# Tuning an antibody Fv against a Mycena LYR motif protein

The target was LYR motif-containing protein 2 from Mycena: MVLTLRHFILKQQVFNLYRYAIRNTRAIHDPLTRKETIMWIRAEFERNRHLTDLALIEDKLKMGRRELKQVLPTASSSSHSH

The starting Fv, with heavy (HC) and light (LC) chains each numbered sequentially: VH: EVKLLESGPGLVQPSQTLSLTCTVSGFPLTSLAASWVRQPPGKGLEWIAAIWFLGNTYYNSALKSRLSINRDTSKSQVFLKMNSLQTEDTAIYFCTRILITDNGYYWGPGTMVTVSS VL: DIQMTQSPPSLSASLGDKVTITCQASQDLDFLLAWYQQKPGKAPRQLIRYISNLALGTPSRFSGSGSGRDFSFSISNVASEDIASYYCLQGFPTWTFGAGTKLEIK

Co-folded model of the target and the binder:
């Protein structure tokens, strides 16, 4: 199967979202809780890793960005206690 | 304080489709997943379905053919549909959420669904 | 699917007793086993996560242990507020509850 430039760009955005999700687990102080959360994040992204439907990939990126932005108001302010 | 609230029809007839909604109020925290759990009167807890933050769904294998879980992330709502209701589907239905910050499990108070002619 | 066999189905205890509830999994589990308390008419409350870690607000008289397929939950110094049903939960990638144990005070 031949992938387009648009597929490559979206796959890069998926990797960026994955890295962002993993970084957000740094707010979790308990090591086992963090490990469990990382396990779920990895499983969720791995389940979608092979997708090639551009509309579906874009929809899942929208969902993931929305859900993850509520963890930290911004990455630079993650030191706040909540 | 985060609160979950289930809403549904209360009484339904056999063979009909159940539709449940879970709504979040208060300061919502980002959730990794939302899930439905039911409990028939006098019986134990049974997990039904979950939807995770990228929209992937998981179902109890015994019920999977009758179930659909969906959500509207802009309204923080989660929906459950269950087809072909039978009297043994009578139960309290609970909505739960798992949060990323502490992997905490939050439960609604449950809504009673009675399946009867 | 993983099956969870919980025993006993019911327990009668005196105040101050120590009671123990067990769950056996149909296959080896990692660390994702939890214990829940449910009082009549209420939603379940997590008491223990990760086999042995007390959830926030759980009194220290509750404890959990185990590994592999065999897990235990104990209440030392049973109090009247412990009248409830108790469930184990295996939670990855899908959830399986044990059948539950009803605790009564005699």
């Amino acid at each position: 199967m031949v992938l387009t430039l648009r597929h490559f760009i979206l796959k890069q955005q998926v990797f960026n979202l994955y890295r962002y999700a993993i970084r957000n687990t740094r707010a979790i102080h308990d090591p086992l809780t963090r490990k469990e959360t990382i396990m779920w994040i990895r499983a969720e992204f791995e389940r979608n890793r092979h997708l090639t439907d551009l509309a579906l990939i874009e929809d899942k990126l929208k969902m993931g960005r929305r859900e993850l932005k509520q963890v930290l108001p911004t990455a630079s302010s993650s030191s706040h206690s909540h | 304080e985060v609160k979950l609230l289930e809403s549904g029809p209360g009484l339904v007839q056999p063979s009909q489709t159940l539709s449940l909604t879970c709504t979040v109020s208060g300061f919502p925290l980002t959730s990794l997943a939302a899930s439905w759990v039911r409990q028939p009167p006098g019986k134990g807890l049974e997990w039904i379905a979950a939807i995770w933050f990228l929209g992937n769904t998981y179902y109890n294998s015994a019920l999977k053919s009758r179930l659909s879980i969906n959500r509207d992330t802009s309204k923080s709502q989660v929906f459950l549909k269950m087809n072909s209701l039978q009297t043994e589907d009578t139960a309290i239905y609970f909505c739960t959420r798992i949060l990323i910050t502490d992997n905490g499990y939050y439960w609604g108070p449950g809504t009673m669904v009675t399946v009867s002619s | 699917d993983i099956q969870m066999t919980q025993s006993p189905p019911s327990l009668s205890a005196s105040l101050g007793d120590k009671v123990t509830i067990t769950c056996q999994a149909s296959q080896d589990l990692d660390f994702l086993l939890a214990w829940y308390q449910q009082k009549p008419g209420k939603a379940p409350r997590q008491l223990i996560r990760y086999i042995s870690n007390l959830a926030l607000g759980t009194p220290s008289r509750f404890s959990g242990s185990g590994s592999g397929r065999d897990f235990s939950f104990s209440i030392s110094n049973v109090a009247s507020e412990d009248i409830a049903s108790y469930y184990c939960l295996q939670g990855f990638p899908t959830w399986t509850f044990g059948a539950g144990t009803k605790l009564e005070i005699k």

Every structure and binding effect described here was computed, not measured.

## The heavy-chain loops and their neighbors

The first mutant combined HC L32N, F53L, I100T and T101L. HC F53 had packed against target I41, E44, F45 and L68, and HC I100 against target T37 and V71. HC L32 had grazed target T37, while HC T101 had no stable partner. Predicted affinity fell sharply, and no reliable pose emerged. Smaller or more polar side chains probably covered the target's hydrophobic surface poorly.

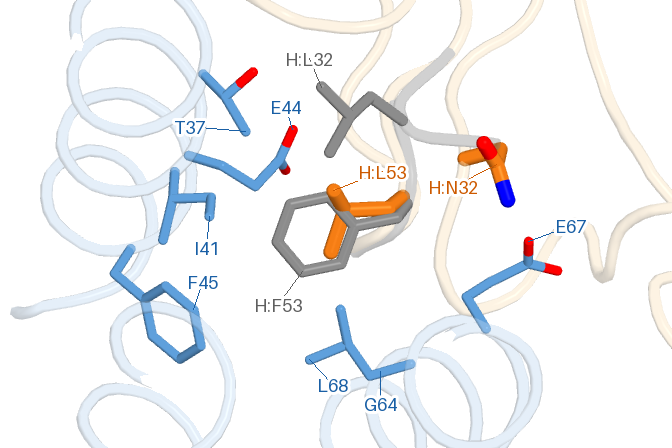
HC F53L and L32N overlaid on the starting pose, with old side chains gray, new ones orange and target residues, including T37, I41, F45 and L68, blue. These views use one predicted model apiece and draw its polar contacts as dashes; only those that persist from model to model count as bonds in the text.

The starting design remained the template for HC P28T, L32Y, L54E and N56E. HC P28 and L32 had brushed target Q70 and T37, respectively. HC L54 had rested on target E44 and F45, and HC N56 had hydrogen-bonded to target E44 and K60. This mutant was predicted to bind far worse and could not be placed confidently. The new glutamates may have been repelled by target E44.

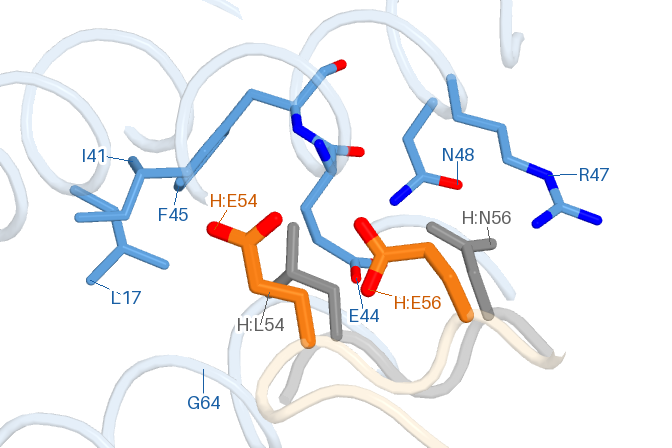
HC L54E and N56E overlaid on the template's pose near target E44, F45 and R47.

Next came HC L29S, T30S and W52V with LC Y50R. HC L29 had skimmed target Q70, HC T30 had hydrogen-bonded to the backbone of target Q70 and V71, and HC W52 had covered target W40 and E44. LC Y50 had lain against target L32, T33 and E36. Predicted affinity was much lower, with no dependable pose. Removing aromatic rings from both chains plausibly cost too much packing.

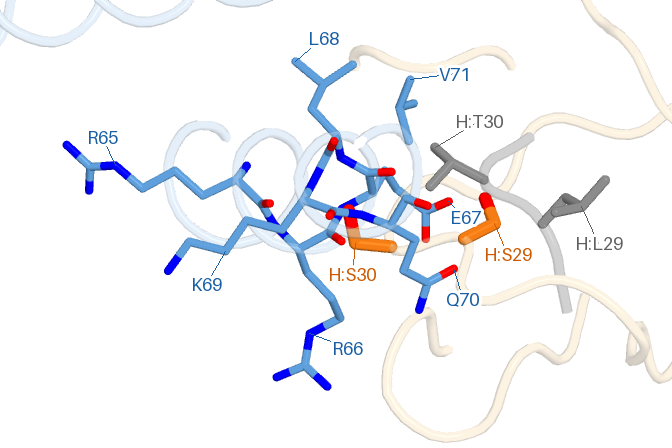
HC T30S and L29S overlaid on the template's pose beside target E67, Q70 and V71.

## Contacts along the target's T33–W40 stretch and near Q70

LC R49L and P93A replaced residues that had only brushed target T33 and W40, respectively. The pair was predicted to impair binding severely, leaving the pose uncertain. Such faint contacts did not explain the loss, although replacing proline can loosen a loop.

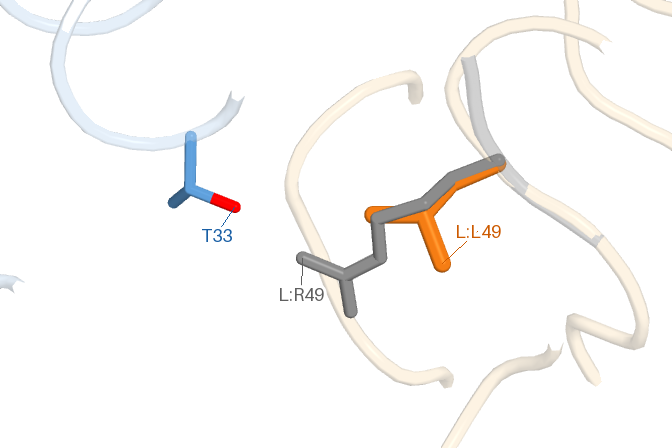
LC R49L overlaid on the template's pose next to target T33.

HC T30N was paired with LC L32G. HC T30 had touched target E67, Q70 and V71, and LC L32 had packed against target E36 and M39. Predicted affinity fell. The asparagine held only target Q70, the glycine made no lasting contact, and neighboring LC F31 lost much of its packing. Both sites apparently covered less of the target.

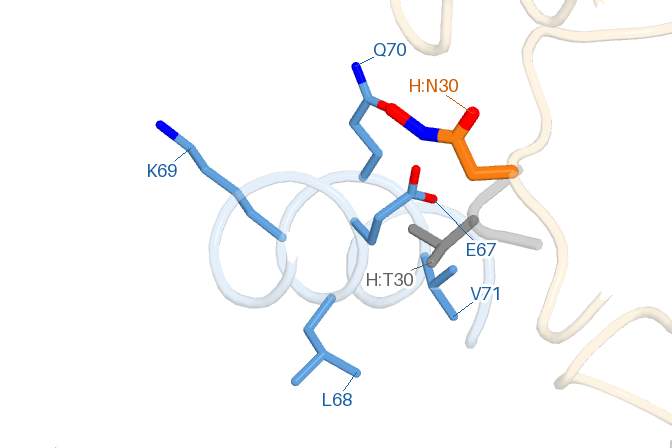
HC T30N beside target E67, Q70 and V71.

HC T30H changed the same threonine beside target Q70, and HC I98F replaced a residue with no stable contact. Predicted affinity rose, and this mutant became the template. The histidine packed against target Q70 and V71 and bonded to the Q70 backbone, while the phenylalanine reached target E36. The rings' added surface may have outweighed lost hydrogen bonds to target K60, though neither mutation was tested alone.

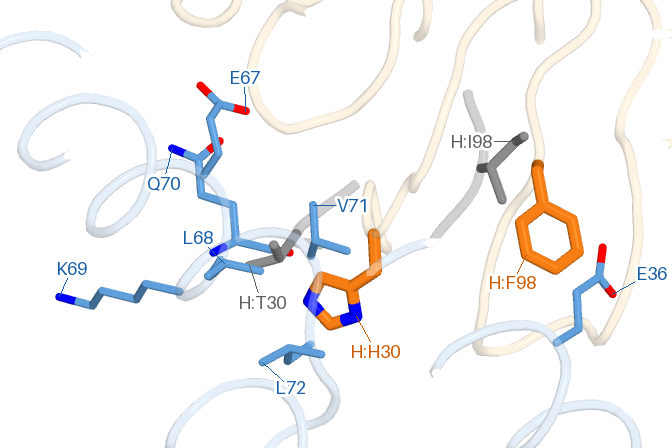
HC T30H and I98F with target E36, Q70 and V71.

HC F98T and Y105F then altered residues that had, respectively, packed against and grazed target E36. Binding was predicted to be far worse, and no trustworthy pose was found. Threonine probably lacked the ring's reach, and losing the tyrosine hydroxyl removed a possible partner for the glutamate.

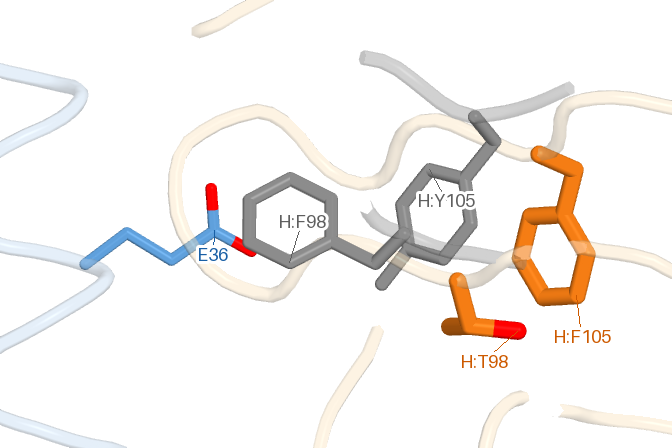
HC F98T and Y105F overlaid on the template's pose near target E36.

## Around target E44, R47 and W40

In HC G55A and Y58Q, the glycine had lightly touched target E44 and M63, while the tyrosine had packed against and hydrogen-bonded to target R47. Predicted affinity was much higher, so both mutations joined the template. HC A55 rested on target M63 and made a backbone hydrogen bond to E44, whereas HC Q58 only grazed target R47. HC H30 also gained a hydrogen bond to target E67. Alanine may have steadied the loop while adding packing, but the credit belonged to the pair.

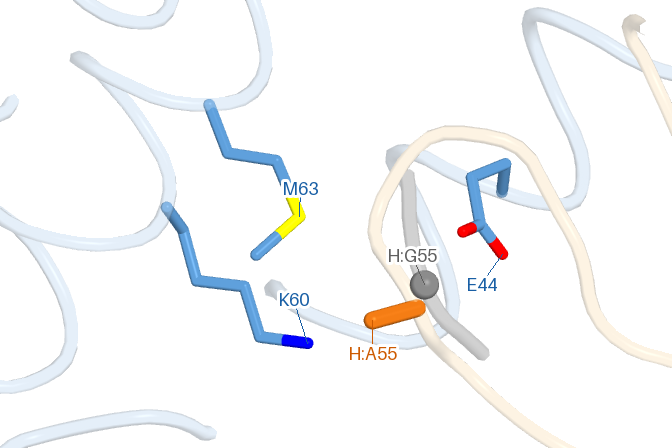
HC G55A among target E44, K60 and M63.

LC L32F and G91Y followed. The leucine had contacted target E36, M39 and W40, and the glycine had skimmed W40. The mutant was predicted to bind worse. LC Y91 packed against target W40, but LC F32 kept only target M39, and HC H30 lost target E67. In this setting, the added bulk perhaps disturbed contacts across the interface.

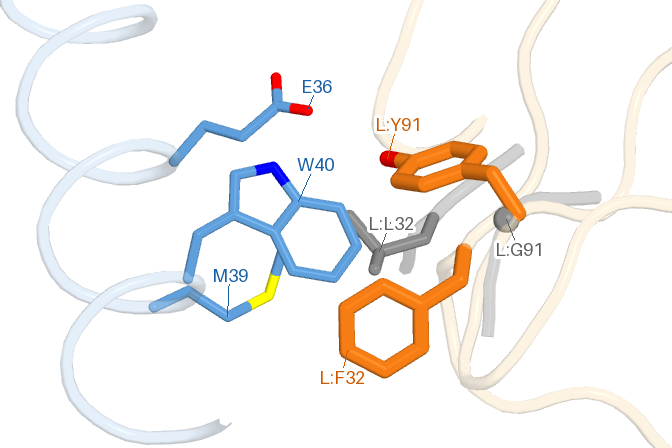
LC L32F and G91Y near target E36, M39 and W40, with the template overlaid on the mutant's pose.

HC Q58W came with LC R49S. The glutamine had brushed target R47, and the arginine had formed a salt bridge with target E36 in this template. Predicted affinity dropped steeply. The tryptophan spread across target W40, A43, E44 and R47, but the serine made no stable contact and the pose shifted. The new packing apparently could not offset the lost charge pair and the displacement.

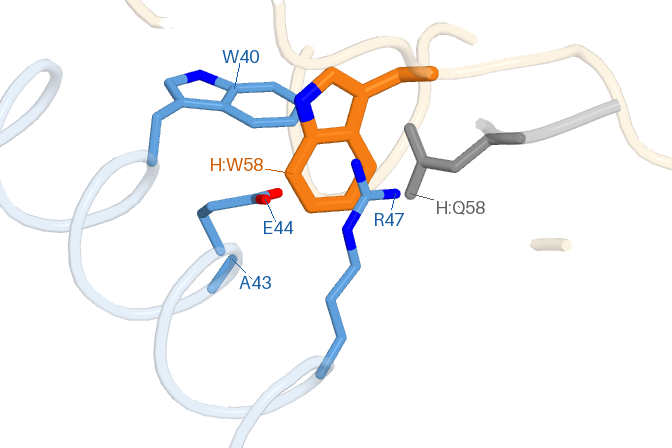
HC Q58W against target W40, A43, E44 and R47.

## The patch around target F45 and the flanking loops

Another mutant carried HC F53Q and F98S with LC D30G and P93D. HC F53 had occupied the patch formed by target I41, E44, F45 and L68, and HC F98 had touched target E36 and W40. LC D30 and P93 had grazed target K35 and W40, respectively. The set was predicted to impair binding greatly and gave no reliable pose. Polar side chains were probably poor substitutes for the rings.

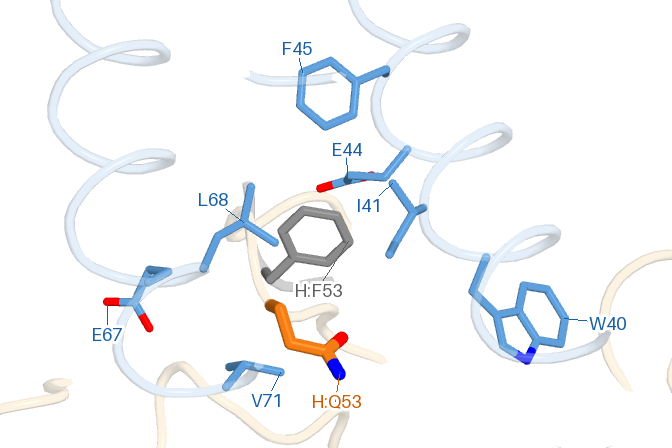
HC F53Q overlaid on the template's pose near target I41, F45 and L68.

HC F53Y, at that same patch, was combined with LC R49K, Y50I and G91F. LC R49 had paired with target E36, LC Y50 had hydrogen-bonded to target T33 and E36, and LC G91 had skimmed target W40. Predicted affinity was far lower, and the pose was unresolved. Isoleucine could not reproduce the tyrosine's hydrogen bonds, and a hydroxyl at HC 53 may have been costly to bury.

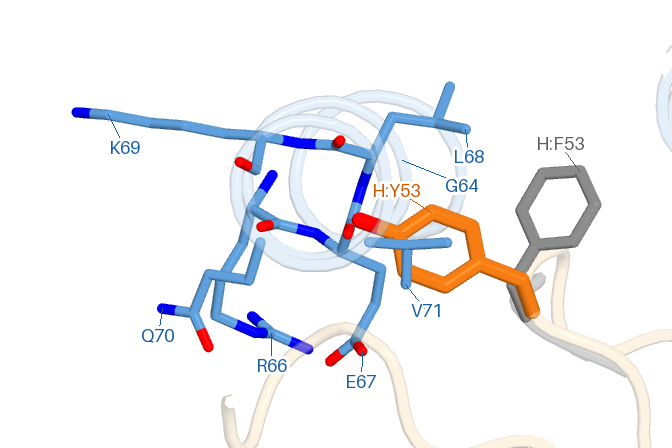
HC F53Y overlaid on the template's pose near target G64, E67 and L68.

HC F53S and LC Y50A shortened the rings facing target F45 and E36, respectively. This mutant was predicted to bind much worse. The serine hydrogen-bonded to target E44 and touched E67 but left I41, F45 and L68, while the alanine retained only target L32. New polar bonds seemingly did not repay the lost packing.

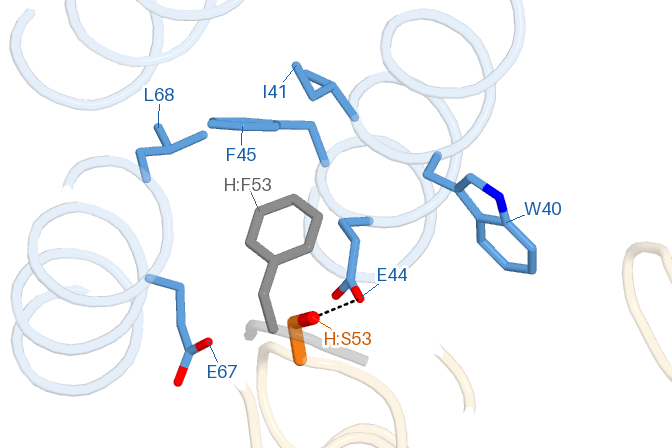
HC F53S with target I41, E44, F45 and L68.

HC L32F and I100L exchanged hydrophobic side chains. HC L32 had rested on target W40 and V71, and HC I100 on target I28, T37, V71 and L72. Predicted affinity was lower. The phenylalanine added target I41, but the leucine traded target I28 and V71 for P73, and HC F53 lost target F45. Shape likely mattered here as well as hydrophobicity.

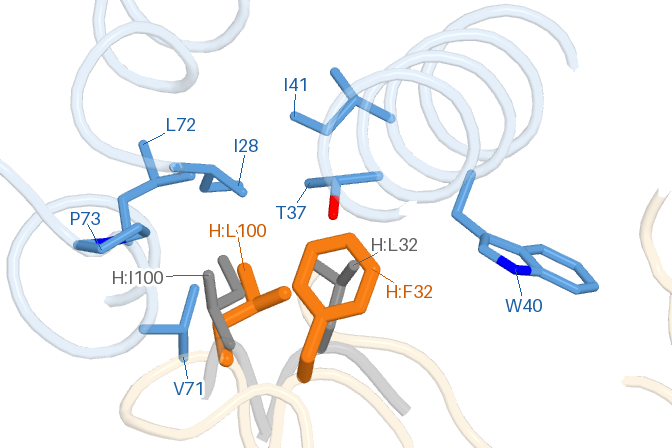
HC I100L and L32F among target I28, W40, I41, V71 and P73.

HC L32V, A55W and Q58E were tried with LC D30Q. HC L32 had touched target W40 and V71, and HC A55 target E44 and M63. HC Q58 and LC D30 had brushed target R47 and K35, respectively. Predicted affinity fell a long way. HC E58 formed a salt bridge with target R47 and LC Q30 reached target M39, but the valine lost target W40 and the tryptophan lost the backbone bond to E44. The large ring may have displaced its loop.

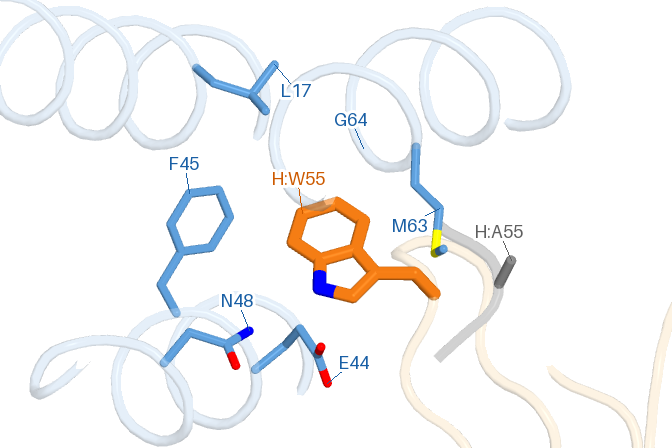
HC A55W near target E44, F45 and M63, with the template overlaid on the mutant's pose.

LC L32F and G91Y returned, now with LC N53H and HC D102R. LC L32 had contacted target E36, M39 and W40, while LC G91 and N53 had grazed target W40 and L32, respectively. HC D102 had no stable partner. The combination was predicted to improve binding and became the template.

LC F32 and Y91 both packed against target W40, Y91 hydrogen-bonded to target E36, and LC H53 rested on target L32. HC R102 made no lasting contact, but LC R49 gained a salt bridge to target D30. Since the rings alone had lowered predicted affinity, the rescue presumably came from LC N53H, HC D102R or both, perhaps through added packing or a charge better suited to this acidic stretch.

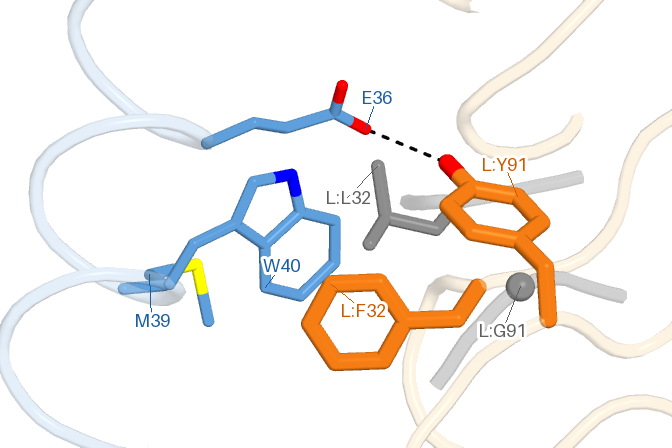
LC L32F and G91Y with target E36, M39 and W40.

## The whole interface

The best design carried HC T30H, G55A, Y58Q, I98F and D102R with LC L32F, N53H and G91Y. It had a confident modelled interface and was predicted to bind far better than the start.

Its sequence was: VH: EVKLLESGPGLVQPSQTLSLTCTVSGFPLHSLAASWVRQPPGKGLEWIAAIWFLANTQYNSALKSRLSINRDTSKSQVFLKMNSLQTEDTAIYFCTRFLITRNGYYWGPGTMVTVSS VL: DIQMTQSPPSLSASLGDKVTITCQASQDLDFFLAWYQQKPGKAPRQLIRYISHLALGTPSRFSGSGSGRDFSFSISNVASEDIASYYCLQYFPTWTFGAGTKLEIK

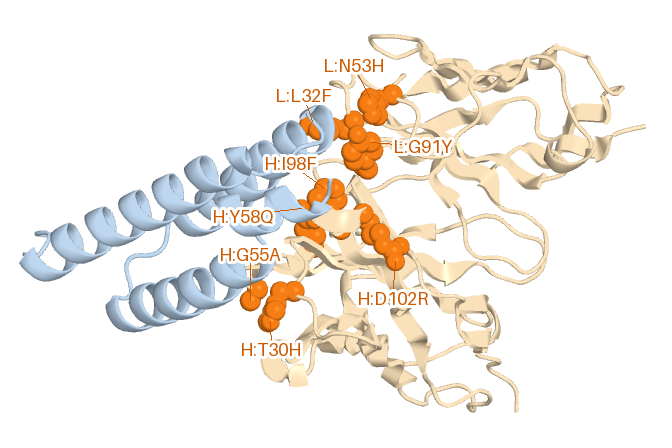
The final complex, with the target pale blue, the binder pale orange and side chains differing from the start as orange spheres.

Because mutations came in groups, preferences at single positions remain inferences. The predictions favor phenylalanine at HC 53 against target I41, F45 and L68, and aromatic rings around target W40 from HC W52 and F98 and LC F32, Y91 and F92. LC F32 and Y91 were favored only alongside LC H53 and HC R102. Aliphatic HC L32 and I100 suited the surface around target T37 and V71, and LC Y50 and H53 covered target L32.

For polar contacts, the predictions favor small HC A55 and neutral HC N56 in the loop that bonds to target E44, HC H30 beside target E67 and Q70, and positively charged LC R49 near target D30 and E36. They argue against shrinking the central rings, placing acids beside target E44, putting tryptophan at HC 55 or 58, and stripping the side chain from LC 32.